Researcher: The starting design is a nanobody against a rhodanese domain-containing protein.

Target sequence: MNTVAEWVKQAKSEIENLSPDQVEQELASGQAILIDVRDAEERVAGIIPSALNISRGTLEFVADPSSPLYKSELQPNTRTILHCAGGGRSALALKTLQALGYRNVAHLEGGFKAWVEANKPVI

Starting nanobody: EVQLVESGGGLVQPGGSLTLSCAASGFTFSPKAMAWYRQAPGKKRELVAYIRSDGRTAYMKSVKGRFTISRDNAKNSVYLQMNSLRAEDTAVYYCAAEDKSYRMDYWGQGTLVTVSS

Folding the sequences together gives this model.
């Protein structure tokens, strides 16, 4: 029987997982975009600076250049980092972006919680 | 051409204060988020303070309560007021701006702050 926890664990074994320090370094390079896939209501708890909010529920439709809902901020060949609250949703969402041809993708392991625990800036 | 020009760095004793300024040109300033980053010798660049177009701010924990970021949209400028300076605040400080792609794409040349007794 598959569980969401087993699904997330498998996804994390197949993707690039970044620490808060690594994400901070990539954002400081100016070459990576950070996508917050939490639902908008979760952002009341805080926002990582520079994160663009695209809920997981709409991500694939916003990320596909052929979609009428496409947002040009998401480019398949741009370094794209996903995060959620704890790292589960972003690991799963990353797999769907890979299926859409995004090959330079990673996620923030531990999500917003890990960012705060690492004493990183929060809005 | 986008330009970010920092000023106000210098040598200061522990417990002292400095104000950094960043003058921006070559882009529409008021809708952009602005930030100060710093890089100490042998260390990686880190985000010090961030200010959104609506004035909301974020700070790294070690500077919160001591540093204040502010912006003046009429002067296309962002400031960092640094109080109660410590030796560990010694670094080159960089002004940065987000582009429309939500990346910190524009950077200044940096201004050196040295905190030494």
């Amino acid at each position: 029987m598959n569980t969401v926890a087993e699904w997330v664990k498998q996804a994390k074994s197949e993707i690039e997982n970044l620490s808060p320090d690594q994400v901070e370094q990539e954002l400081a390079s100016g070459q990576a975009i950070l996508i917050d896939v939490r639902d908008a209501e979760e952002r009341v708890a805080g926002i990582i600076p520079s994160a663009l909010n695209i809920s997981r529920g709409t991500l694939e439709f916003v990320a596909d250049p052929s979609s009428p809902l496409y947002k040009s901020e998401l480019q398949p060949n741009t370094r794209t980092i996903l995060h959620c609250a704890g790292g589960g949703r972003s690991a799963l969402a990353l797999k769907t972006l890979q299926a859409l041809g995004y090959r330079n993708v990673a996620h923030l392991e531990g999500g917003f919680k890990a960012w705060v625990e690492a004493n990183k800036p929060v809005i | 051409e986008v330009q970010l020009v920092e000023s106000g760095g210098g040598l200061v004793q522990p417990g002292g204060s400095l104000t950094l300024s960043c003058a921006a040109s070559g882009f529409t300033f008021s809708p952009k988020a602005m930030a100060w980053y710093r890089q100490a010798p042998g260390k990686k660049r880190e985000l010090v303070a961030y200010i959104r177009s609506d004035g909301r701010t974020a700070y790294m924990k070690s500077v919160k309560g001591r540093f204040t970021i502010s912006r003046d949209n009429a002067k296309n400028s962002v400031y960092l007021q640094m109080n109660s300076l410590r030796a560990e605040d010694t670094a080159v400080y960089y002004c940065a701006a987000e582009d429309k792609s939500y990346r910190m794409d524009y950077w200044g040349q940096g201004t050196l702050v040295t905190v030494s007794s």

How does it sit on the target?

Modeller: All structures and binding outcomes here are computed predictions, not measurements. Numbering runs sequentially along each chain, without an antibody scheme.

The nanobody's CDR2 residues Tyr50, Arg52, Arg56 and Ala58 cover a patch formed by target Pro49, Pro121, Val122 and Ile123. In CDR3, Glu98 hydrogen-bonds to target Ser50, Tyr102 rests on target Ile33, Leu52 and Glu73, and Arg103 lies along target Gly30 to Ala32. Framework residues Tyr37, Lys44, Arg45, Leu47 and Trp107 meet the target helix bearing Glu24, Gln25 and Ala28, while Met60 and Lys61 reach target Pro121 and Asn119.

Researcher: Each step alters the best nanobody so far, the template. Ala58 sits against target Pro121, Val122 and Ile123. What's the likely effect of Ala58→Met?

Modeller: Likely a large loss in binding. The variant has no reliable placement on the target. Alanine's methyl group probably fills the available space, leaving no room for methionine.

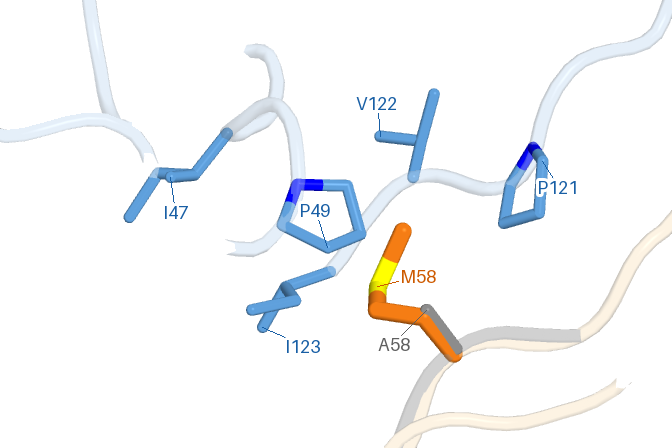
Ala58→Met overlaid on the template's pose, with the old side chain gray, the new one orange and target residues, including Pro121, Val122 and Ile123, blue. These views use one predicted model apiece and draw its polar contacts as dashes; the discussion ignores those that don't recur across predictions.

Researcher: Tyr50 contacts target Pro49 and Ile123 and hydrogen-bonds to the backbone of target Ser50. Tighter or looser binding after Tyr50→Leu?

Modeller: Much looser, by prediction, with no dependable complex. Leucine is hydrophobic but has neither the flat ring nor the hydroxyl, and either could matter.

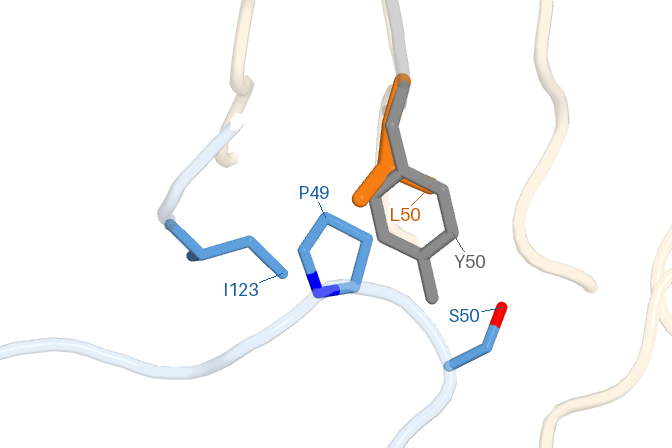
Tyr50→Leu overlaid on the template's pose, beside target Pro49, Ser50 and Ile123.

Researcher: Lys32, in CDR1, has no consistent contact with the target. Is the Lys32→Arg variant a stronger binder than the template?

Modeller: Yes, it is predicted to be stronger, and it becomes the template. Arginine keeps the positive charge and makes no consistent contact either, while binder Tyr102 loses its packing against target Ile33. The contacts don't explain this gain.

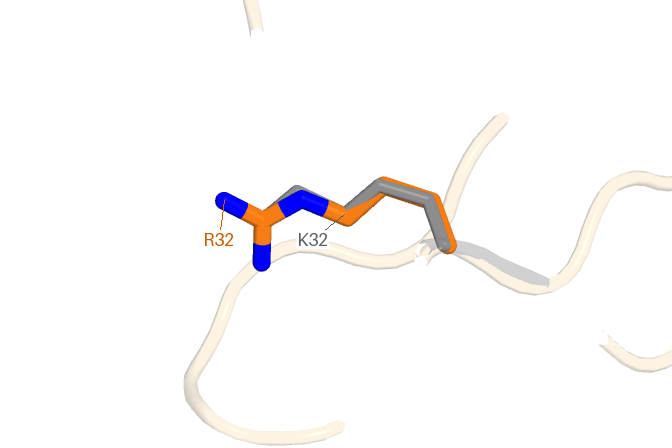
Lys32→Arg, with no target residue near enough to draw.

Researcher: Arg103 now lies against target Gly30, Gln31, Ala32 and Ile33. Compared with the template, does Arg103→Ile improve binding?

Modeller: No, predicted binding declines sharply, and no convincing arrangement emerges. Short, branched isoleucine may be unable to follow this stretch of target as flexible arginine does.

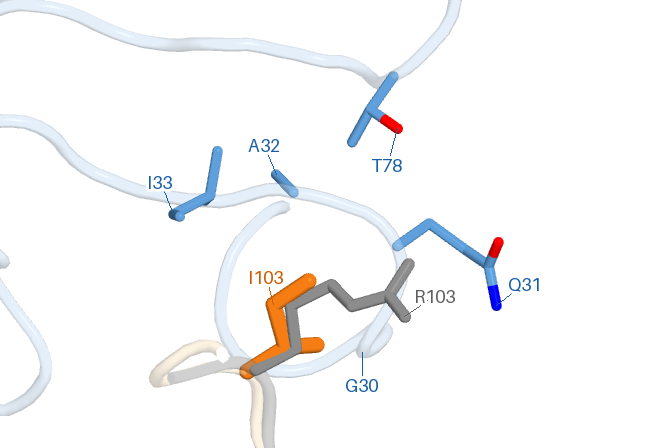
Arg103→Ile overlaid on the template's pose, near target Gly30 to Ile33.

Researcher: Back to Tyr50, with its contacts to target Pro49, Ser50 and Ile123. What's the likely effect of Tyr50→Lys?

Modeller: Likely a large loss, leaving the nanobody's position uncertain. Charged lysine and nonpolar leucine both fare badly, which suggests that the site depends on tyrosine's combination of ring packing and hydrogen bonding.

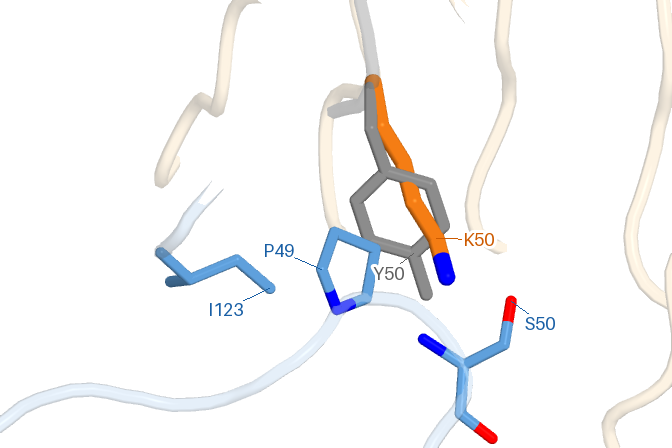
Tyr50→Lys overlaid on the template's pose, beside target Pro49, Ser50 and Ile123.

Researcher: Arg52 rests on target Ile123, and Ser101 in CDR3 grazes target Ile33 and Glu73. Tighter or looser after Arg52→Val with Ser101→Met?

Modeller: Tighter, as modelled, and both enter the template. Val52 only brushes target Ile123, while Met101 packs against target Glu73. Methionine's longer reach may add useful contact, but neither substitution appears alone, so the credit can't be assigned.

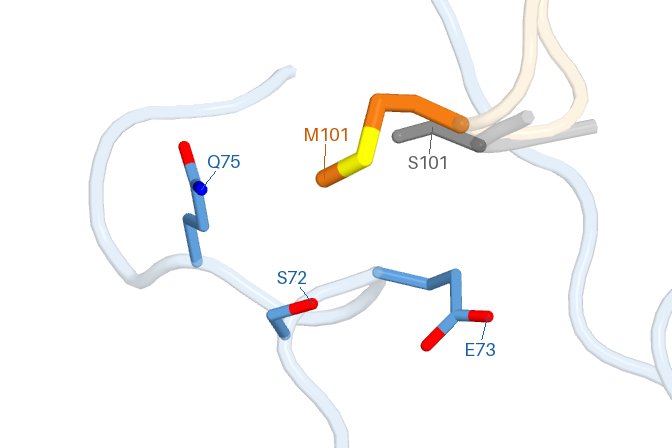
Ser101→Met with target Ser72, Glu73 and Gln75.

Researcher: Ala58 still nestles against target Pro121 to Ile123. Is the Ala58→Tyr variant a stronger binder?

Modeller: No, it is predicted to be far weaker, with no trustworthy placement. Aromatic rings often stack well on proline, but this one probably cannot fit.

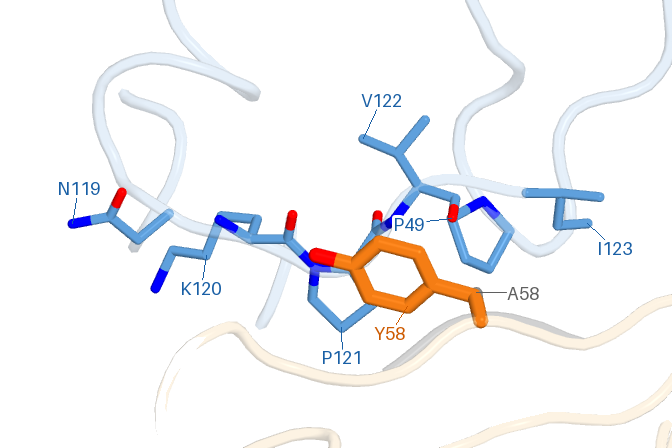
Ala58→Tyr overlaid on the template's pose, near target Pro49 and Asn119 to Ile123.

Researcher: Arg56 leans on target Ile123. Does Arg56→Ser improve on the template?

Modeller: No, computed binding falls steeply, and the complex becomes uncertain. Serine is probably too short to cover that isoleucine as arginine's long side chain does, and it also gives up the charge.

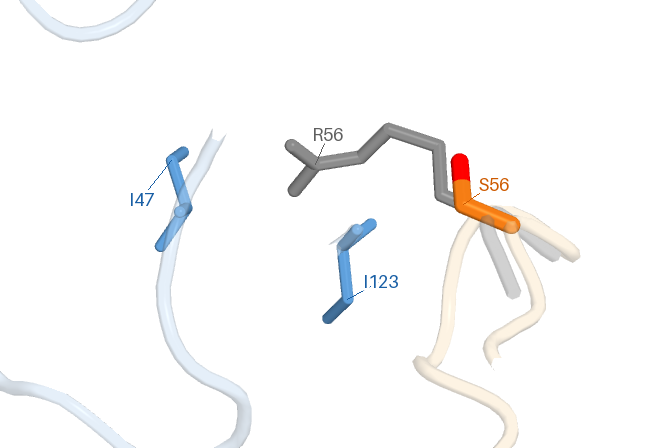
Arg56→Ser with target Ile47 and Ile123.

Researcher: Tyr59, in CDR2, only skims target Pro121 and Val122. What's the likely effect of Tyr59→Phe?

Modeller: Likely no real change, so the template keeps tyrosine. Phenylalanine makes the same light contacts, suggesting that the hydroxyl contributes little.

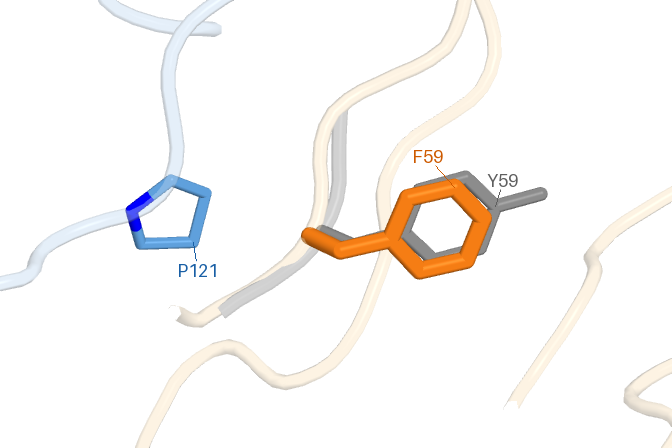
Tyr59→Phe beside target Pro121.

Researcher: Glu98 packs against and hydrogen-bonds to target Ser50. Met104, also in CDR3, lightly touches target Leu27 to Gly30 and Ser50. Tighter or looser after Glu98→Gly with Met104→Phe?

Modeller: Far looser is the prediction, without a credible binding arrangement. Glycine removes a hydrogen-bonding side chain and may slacken the loop, while phenylalanine may crowd its neighbours. Either or both could be responsible.

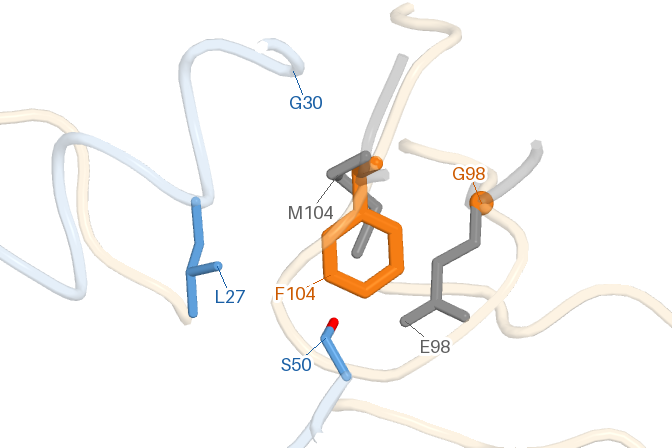
Glu98→Gly and Met104→Phe overlaid on the template's pose, near target Leu27, Gly30 and Ser50.

Researcher: Val52 brushes target Ile123, and Ala58 sits on target Pro121 to Ile123. Does Val52→Met with Ala58→Leu make a stronger binder?

Modeller: No, a much weaker one is expected, and it can't be placed reliably. That fits the other enlargements of Ala58, although Met52 may contribute.

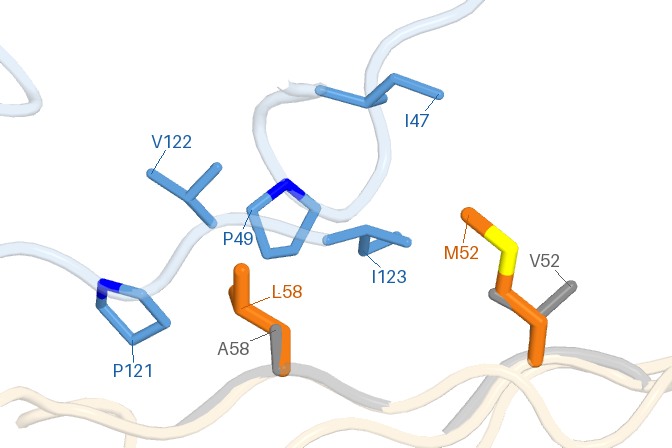
Val52→Met and Ala58→Leu overlaid on the template's pose, near target Pro49 and Pro121 to Ile123.

Researcher: In this template, Arg103 packs only against target Ala32. Does Arg103→Tyr improve binding?

Modeller: No, modelled binding declines greatly, with no clear docking position. That modest contact hardly explains such a loss. Since isoleucine also does poorly, arginine's charge or flexibility may matter.

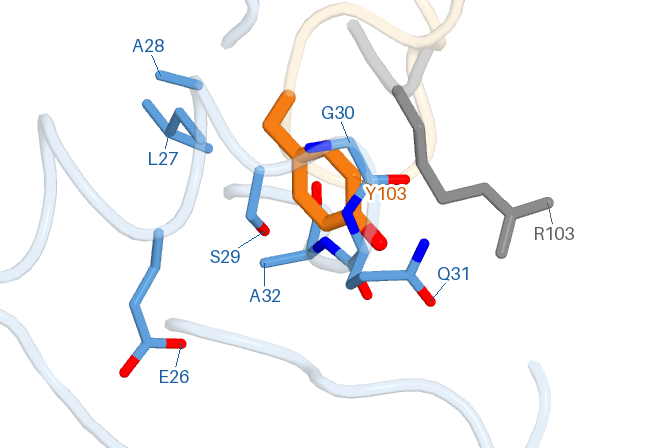
Arg103→Tyr overlaid on the template's pose, along target Glu26 to Ala32.

Researcher: Asp105, in CDR3, just grazes target Gly30. What's the likely effect of Asp105→Ala?

Modeller: Likely a large gain in binding, and it joins the template. Alanine grazes the same glycine, so the contacts offer no explanation. Perhaps removing the carboxylate lowers the cost of shedding water near the target, or changes the loop's preferred shape.

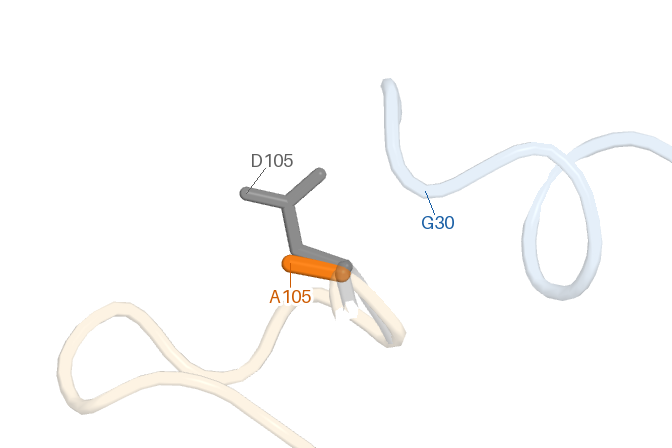
Asp105→Ala beside target Gly30.

Researcher: Tyr59 now skims target Lys120, Pro121 and Val122. Tighter or looser after Tyr59→Gly?

Modeller: Looser, by prediction. Gly59 retains only a faint contact with target Pro121. Binder Met60 also loses its packing on that proline, and binder Lys61 loses a backbone-to-backbone hydrogen bond with target Asn119. Since phenylalanine is tolerated, a ring here may brace the neighbouring residues, whereas glycine lets them move.

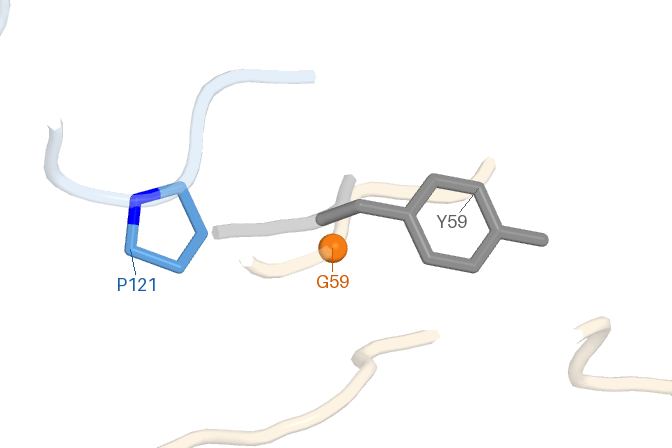
Tyr59→Gly beside target Pro121.

Researcher: Thr57, in CDR2, lightly touches target Val122 and Ile123, and Arg103 rests on target Ala32. Does Thr57→Ala with Arg103→Ile improve on the template?

Modeller: No, expected binding drops heavily, and no dependable complex results. Arg103→Ile alone is damaging in an earlier template, so it could account for this. The effect of Thr57→Ala remains unknown.

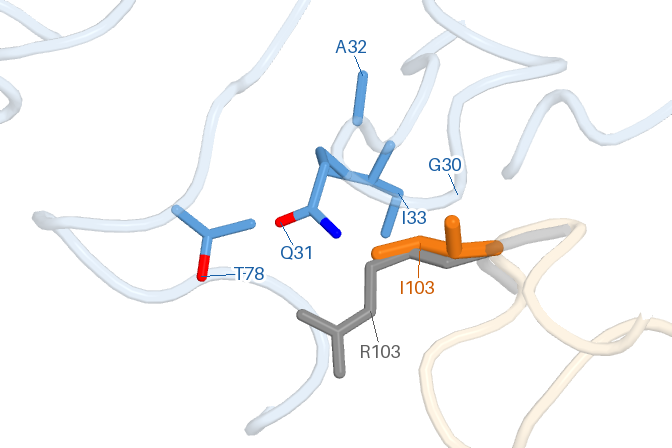
Arg103→Ile overlaid on the template's pose, near target Gly30 to Ile33 and Thr78.

Researcher: What's the likely effect of Ala58→Asp, where alanine meets target Pro121, Val122 and Ile123?

Modeller: Likely a large loss, again without a reliable placement. Like every other replacement here, aspartate is bigger than alanine, so crowding is the simplest inference. Its charge would also suit this nonpolar patch poorly.

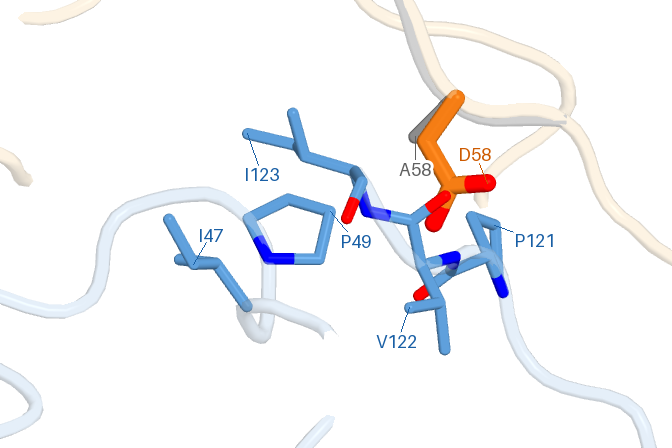
Ala58→Asp overlaid on the template's pose, near target Pro49 and Pro121 to Ile123.

Researcher: Tyr102 currently packs against target Ile33, Leu52 and Glu73. Is the Tyr102→His variant a stronger binder?

Modeller: No, it is predicted to be about equivalent, so tyrosine stays. Histidine's smaller ring packs only against target Leu52, suggesting that the other contacts are dispensable.

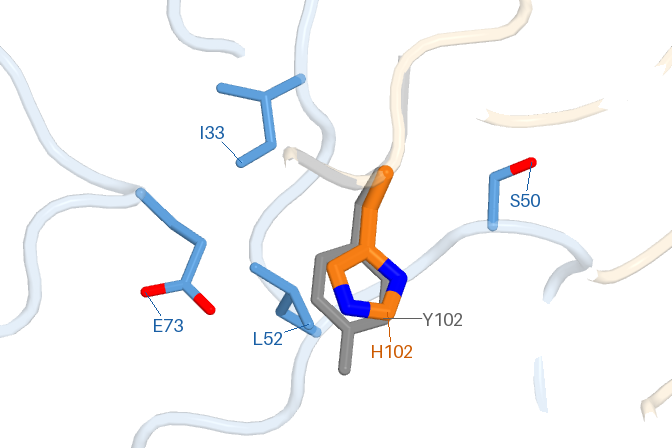
Tyr102→His with target Ile33, Ser50, Leu52 and Glu73.

Researcher: Which design ranks best overall?

Modeller: The one carrying Lys32→Arg, Arg52→Val, Ser101→Met and Asp105→Ala. It is predicted to bind far better than the start, and its interface is modelled with confidence.

Its sequence: EVQLVESGGGLVQPGGSLTLSCAASGFTFSPRAMAWYRQAPGKKRELVAYIVSDGRTAYMKSVKGRFTISRDNAKNSVYLQMNSLRAEDTAVYYCAAEDKMYRMAYWGQGTLVTVSS

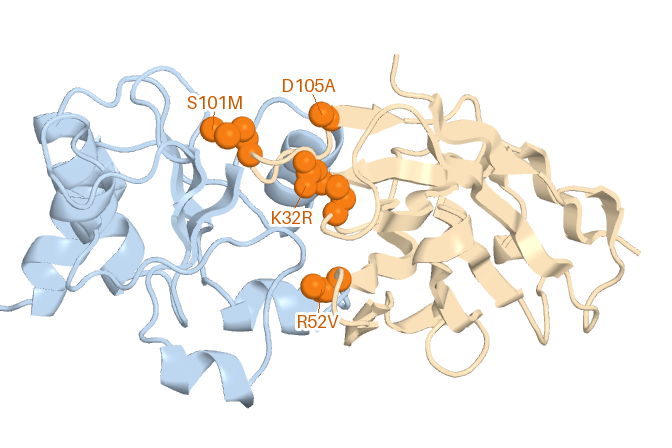
The final complex, with the target pale blue, the binder pale orange and side chains that differ from the start as orange spheres.

Researcher: So what does this target want from a binder?

Modeller: The predictions favor a close fit between CDR2 and the target patch of Pro49 and Pro121 to Ile123. On the binder, that means tiny alanine at 58, tyrosine's ring and hydroxyl at 50, and long arginine at 56. Position 59 accepts tyrosine or phenylalanine, apparently as support for its neighbours.

In CDR3, they favor arginine at 103 beside target Ala32, and alanine over aspartate at 105, while 102 accepts tyrosine or histidine. Glu98, bonded to target Ser50, and Met104 are best retained, though they are assessed only together. Binder Val52 and Met101 are likewise favored as a pair, and Arg32 helps without steady contact. Framework residues Tyr37, Lys44, Leu47 and Trp107 meet the target helix, but no substitution probes their preferences.

The predictions argue against enlarging binder Ala58, replacing Tyr50 with leucine or lysine, shortening Arg56 to serine, putting glycine at 59, or trading Arg103 for isoleucine or tyrosine.